Student: The target is an MmcQ/YjbR family DNA-binding protein from Janthinobacterium, with this sequence: MVDLNELRYLALSFPDTTEEEHHDRPSFRVGGKIFATLPDDEHINVMLDAEAAHIATVITPDACEKLLWGERLAGITVKLAAAELDMLAAVLTAAWRRKAPGDLARSIDPATL

The starting design is a minibinder of 63 residues: QRMSAEEAARLAALLRRGRRLFLKFLEAVRRNRERGDYGDSAELRQAERDLAEWLKEYREAQQ

This is the structural model for those sequences.
């Protein structure tokens, strides 16, 4: 189970990430692009490509469902009551990487030295 | 349940492997974040490739 304070802390831990209103609900943005939204106090929508969304929904079906905008797969919806923090960190990382400007994502590549 | 015992055992093994690969992906993300890394890394890219290959096998098993 993940509470909203933990979730906000996690989402805002990514570089250049802000929380802004979207349709009267919180959204998390990098470079002006939304990578996650809070449609209510019990779910978080996470913007993922089709492959990542399929993986999450097959492996963690109790917490993750596909998010469809019309016929388009936009990502997943995660139930916070069923989610674990490590899983949320992973899907949020994937979503952030997908929306972050290329130079920002590459400049964070770890130095092994 | 109407699939054969052999088909059920194969699907279960495939799902167990998928869960193990997913745990490796979660660990890769955690290690990157502990290093202050929020982007790409060789470990993370490899874990993502392994999951992608697993997904192809899973979809084929569902056909």

How does it sit on the target?

Tutor: All the structures and binding effects here come from computation rather than measurement. Two binder helices lie against a mostly helical site. On the first, Phe22, Phe25, Leu26 and Val29 cover a patch including the target's Ile59, Asp86, Met87 and Ala90, while Arg33 hydrogen-bonds to target Ser13. On the second, Leu51, Trp54, Leu55 and Tyr58 meet the target around Ile55, Val58 and Ile59. In the connecting loop, Tyr38 rests on target Phe14 and Pro15. The binder's Asp40 and Glu48 both form salt bridges with target Arg97.

Student: Would a mutant with F25Y and A42P bind better or worse than the start?

Tutor: Better, by prediction, so it becomes the incumbent, the design that substitutions are made on and compared with. Binder Tyr25 keeps the contact with target Ala90 and adds a hydrogen bond to its backbone, which phenylalanine's ring cannot supply. Position 42 has no steady target contact either way, and binder Tyr38 gains target Trp96. The new hydroxyl is a plausible cause, but neither substitution is tested alone.

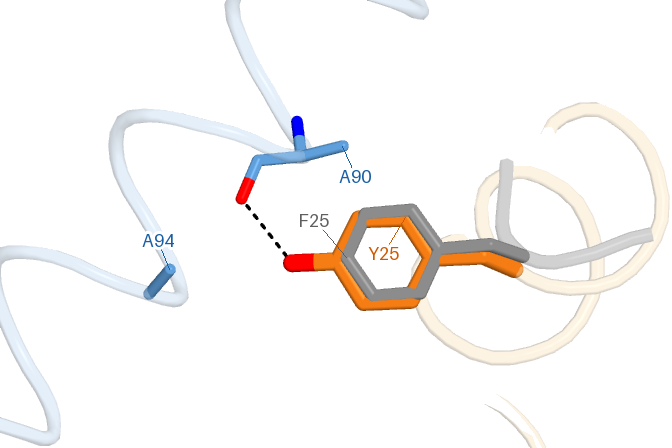
F25Y beside target Ala90 and Ala94, with the old side chain gray, the new one orange and target residues blue. In every panel, a dashed line is a polar contact in that particular model; only those that persist from model to model count as bonds in the text.

Student: Does W54F favour binding or disfavour it?

Tutor: It is predicted to disfavour it heavily. Trp54, on the binder's second helix, lies against target Val58 and Ile59, and the mutant cannot be placed reliably. Presumably the smaller ring covers too little of that hydrophobic patch.

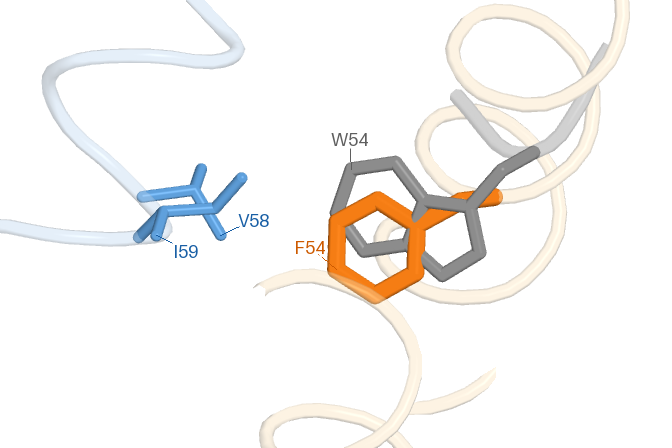
W54F with target Val58 and Ile59.

Student: Does E48T compromise recognition of the target?

Tutor: Yes, predicted recognition suffers badly. Glu48, also on the second helix, pairs with target Arg97, and with threonine no dependable pose emerges. Threonine is short, uncharged and less suited to a helix, any of which could matter.

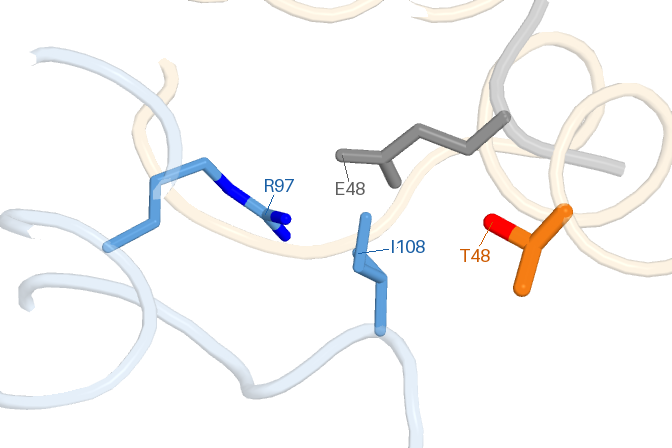
E48T with target Arg97 and Ile108.

Student: Does E48D weaken or strengthen binding?

Tutor: It greatly weakens modelled binding, again leaving the pose uncertain. Aspartate keeps the negative charge, so I infer that glutamate's extra length or its greater liking for helices matters in meeting target Arg97.

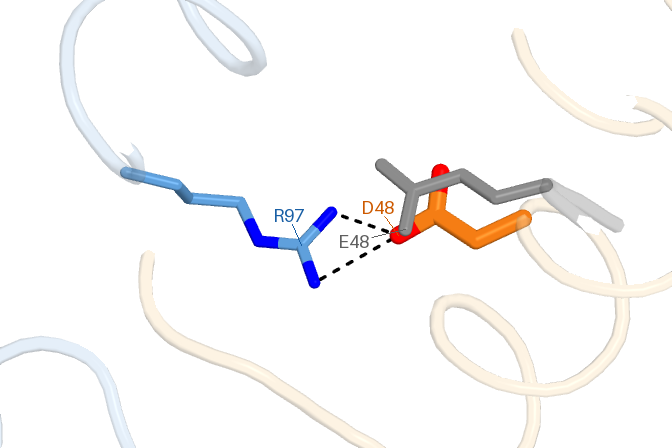
E48D with target Arg97.

Student: Would N32A bind better or worse than the incumbent?

Tutor: It is expected to bind better, and it is carried forward. Neither residue at this first-helix position touches the target steadily, and a backbone hydrogen bond between binder Asp40 and target Ala105 disappears, so the contacts don't explain the gain. Alanine may stabilize the helix.

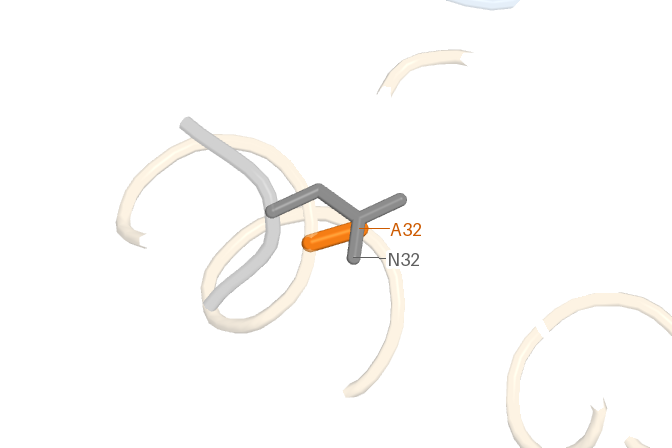
N32A, with no target residue near enough to draw.

Student: Is Y38R favourable or unfavourable for binding?

Tutor: Very unfavourable, in the prediction. The loop's Tyr38 nestles against target Phe14, Pro15 and Trp96, while the arginine mutant finds no convincing placement. A flexible, charged side chain probably suits those nonpolar rings poorly.

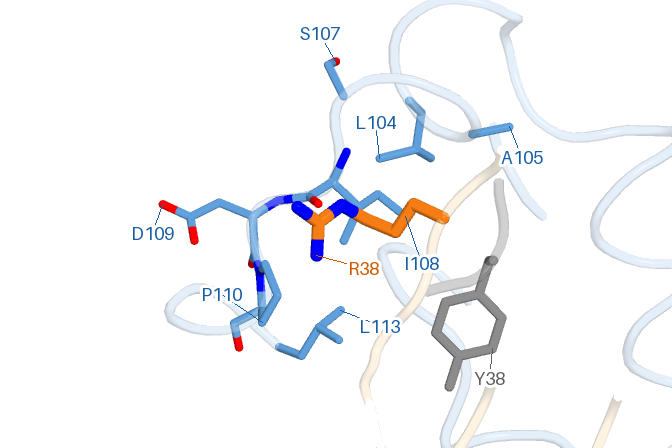
Y38R laid onto the earlier design's pose, with target Leu104, Ala105, Ile108, Pro110 and Leu113 among the residues drawn.

Student: Do R33Y and Y38L together compromise recognition?

Tutor: Yes, computed recognition is far poorer. In the incumbent, Arg33 bonds to target Ser13 and touches target Ala89, while Tyr38 meets that cluster of rings. The mutant has no trustworthy pose, and the blame can't be divided between its substitutions.

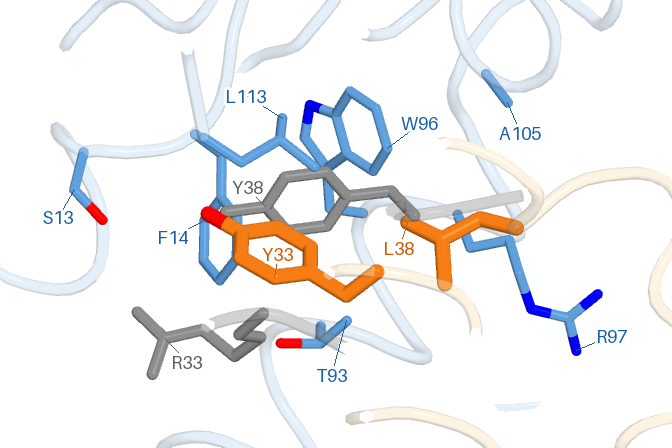
Y38L and R33Y amid target residues including Ser13, Phe14, Trp96 and Arg97.

Student: Does G36M with W54I strengthen binding or weaken it?

Tutor: Predicted binding weakens sharply, with no reliable pose. The loop's Gly36 has no steady target contact, whereas Trp54 covers target Val58 and Ile59. Losing the large ring fits the W54F result, though replacing glycine might also strain the loop.

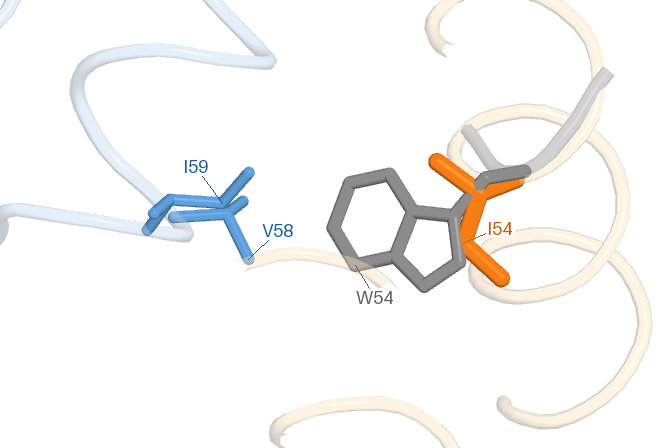
W54I laid onto the earlier design's pose, with target Val58 and Ile59.

Student: Would the Y25E mutant bind better or worse?

Tutor: Worse, as modelled. Binder Tyr25 leans on target Ala90, but glutamate makes no lasting contact. An aromatic face seems a better partner than a carboxylate for that small nonpolar residue.

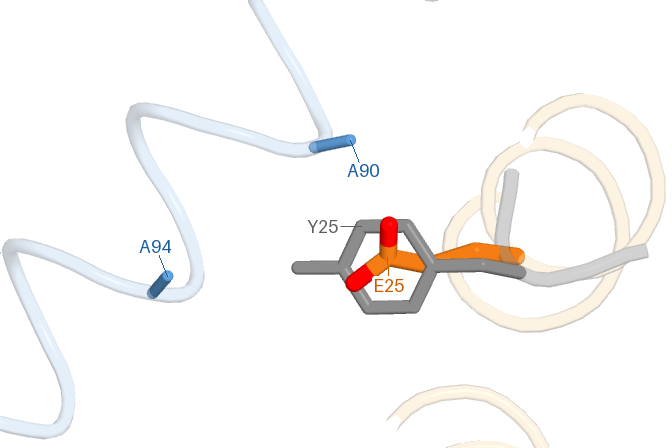
Y25E with target Ala90 and Ala94.

Student: Do F22N and Y38W favour binding or disfavour it?

Tutor: They favour predicted binding, and this mutant becomes the incumbent. Binder Phe22 touches target Ile55, Ile59, Thr60 and Met87, of which Asn22 keeps only Ile59. Binder Trp38 meets target Phe14, Pro15 and Trp96 just as tyrosine does. Its broader ring may cover them more fully, but the two substitutions' contributions aren't separated.

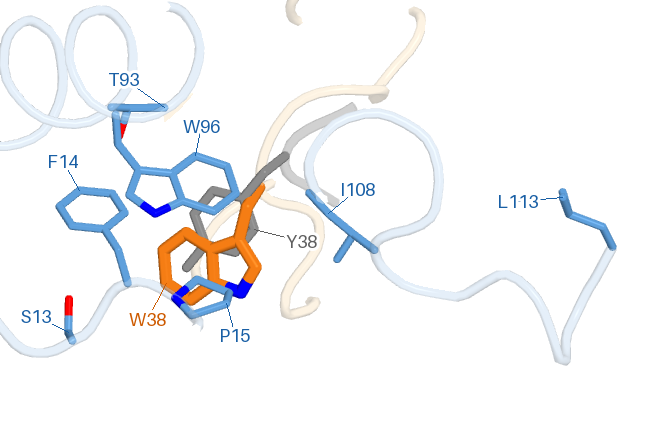
Y38W amid target residues including Phe14, Pro15 and Trp96.

Student: Is recognition compromised by N22F with W38L?

Tutor: Yes, it is predicted to decline. Binder Phe22 adds target Met87 to Ile59. Leu38 keeps target Phe14 and Trp96 but loses Pro15, and its backbone bonds to target Arg97, which binder Leu44 now also contacts. The added contacts perhaps fail to make up for the missing ring at 38, although both positions change at once.

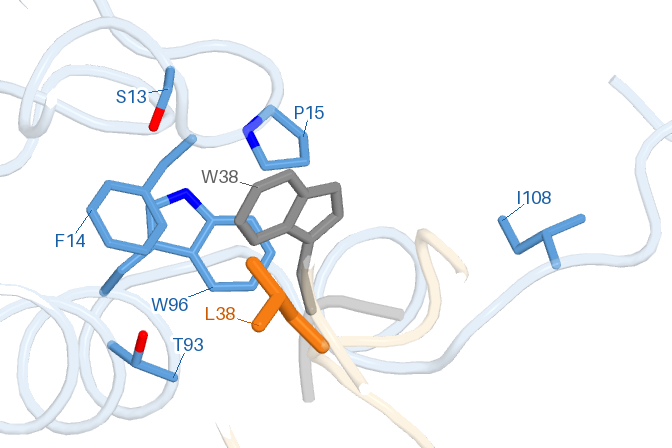
W38L with target Phe14, Pro15, Trp96 and their neighbours.

Student: Do D40N and E48D weaken or strengthen binding?

Tutor: They weaken computed binding by a wide margin. The loop's Asp40 rests against target Arg106, and Asn40 loses that contact. Asp48 does form the salt bridge with target Arg97 here, so simply having the bridge appears insufficient. E48D alone is very costly in an earlier incumbent, which leaves the share of D40N unclear.

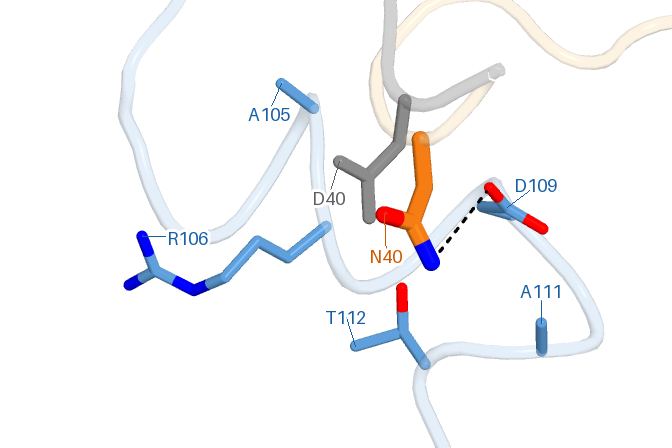
D40N near target residues including Ala105, Arg106 and Asp109.

Student: Would R45P bind better or worse than the incumbent?

Tutor: The prediction is worse. Neither residue at binder position 45 contacts the target steadily, but binder Gly39 loses its backbone hydrogen bond to target Arg97, even as Trp38 gains target Thr93. Proline lacks an amide hydrogen and may distort the second helix and the loop before it.

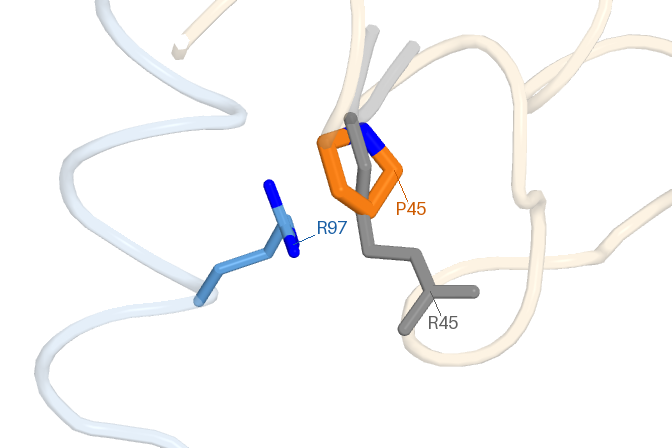
R45P with target Arg97.

Student: Does pairing W38L with G39P favour or disfavour binding?

Tutor: It strongly disfavours binding in the model, and the pose shifts. Leu38 retains only target Phe14. Pro39 presses against target Phe14, Pro15, Trp96, Arg97 and Ile108, but lacks glycine's backbone bond to Arg97. Binder Arg33 also lets go of target Ser13, and binder Trp54 of target Val58. The altered loop seems to gain its contacts at the expense of the wider interface.

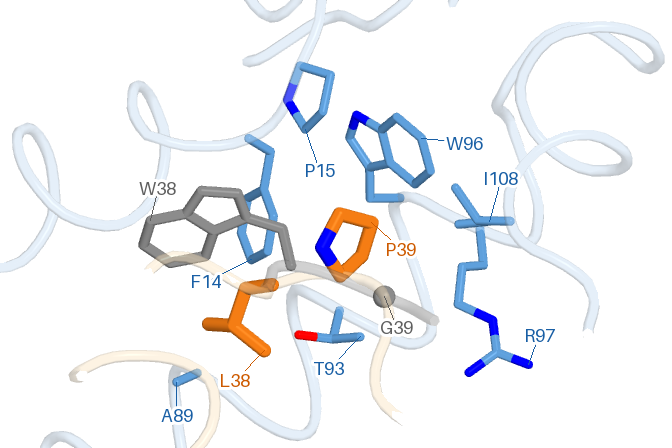
W38L and G39P, with the old binder laid onto the mutant's pose, near target residues including Phe14, Pro15, Trp96 and Arg97.

Student: Does L26V compromise recognition?

Tutor: Yes, expected recognition is poorer. Both side chains touch target Asp86 from the first helix, and binder Leu44 gains contact with target Arg97, so the contacts offer no clear reason. Valine's shorter, beta-branched shape may suit the helix less well.

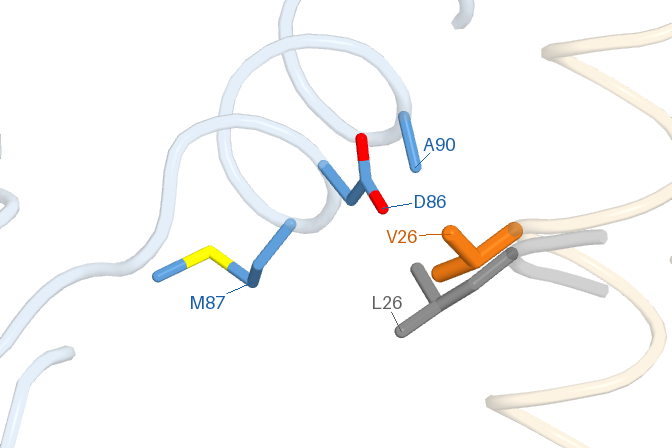
L26V with target Asp86, Met87 and Ala90.

Student: Does L44N weaken or strengthen binding?

Tutor: Neither; predicted binding is about level, and the incumbent stays. Leucine and asparagine alike only graze target Arg97 from the second helix, which may be why a polar residue is tolerated. Binder Leu26 picks up target Met87 without evident benefit.

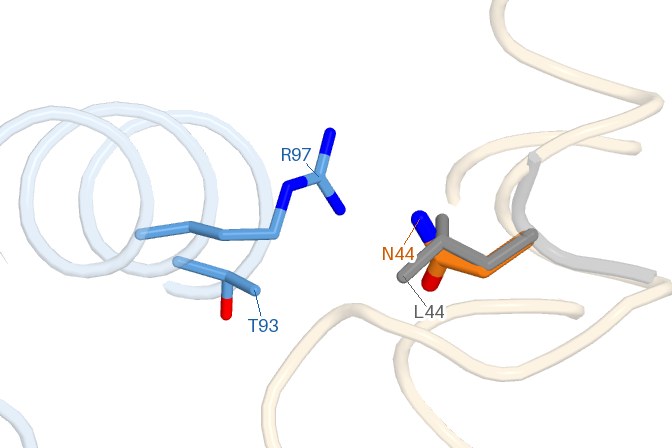
L44N with target Thr93 and Arg97.

Student: Would a mutant with D37F and G39Y bind better or worse?

Tutor: About the same, by prediction, so neither is kept. In the loop, Asp37 has no steady partner, while Phe37 reaches target Ile108, Asp109 and Pro110. Tyr39 preserves the backbone bond to target Arg97 and lies against that residue and target Ala105. Meanwhile binder Arg33 trades its bond to target Ser13 for contact with target Ala89. The gains and the loss may cancel.

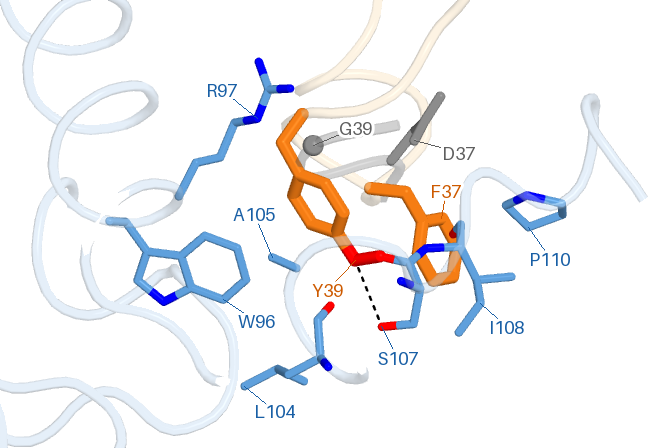
G39Y and D37F amid target residues including Arg97, Ala105, Ile108 and Pro110.

Student: Which design is best overall?

Tutor: The one carrying F22N, F25Y, N32A, Y38W and A42P, which is predicted to bind far better than the start and has a confidently modelled interface: QRMSAEEAARLAALLRRGRRLNLKYLEAVRRARERGDWGDSPELRQAERDLAEWLKEYREAQQ

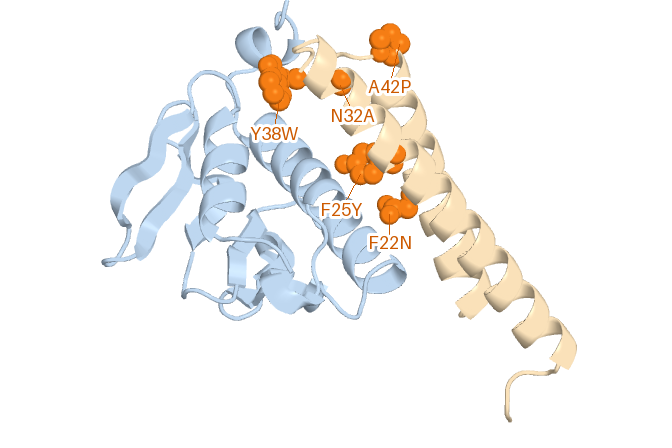
The whole final complex, with the target pale blue, the binder pale orange and side chains that differ from the start as orange spheres.

Student: What does this target want from a binder?

Tutor: The predictions favour aromatic residues at three places: tryptophan at 54 over target Val58 and Ile59, a large ring at 38 against target Phe14, Pro15 and Trp96, and tyrosine at 25 on target Ala90. They favour meeting target Arg97 with both glutamate at 48 and the loop backbone at 39. Around these, the best design keeps Leu26 on target Asp86, Arg33 on target Ser13, Asp40 on target Arg106, and Leu51, Leu55 and Tyr58 along the target helix bearing Ile55 and Val58. Alanine is preferred to asparagine at binder position 32, and asparagine is tolerated at 44 and, alongside Trp38, at 22.

They argue against smaller side chains at 54, aspartate or threonine at 48, arginine at 38, glutamate at 25, valine at 26 and proline at 45. Leucine at 38 and proline at 39 also look unfavourable, though they appear only in combinations. Extra contacts alone do not ensure better predicted binding.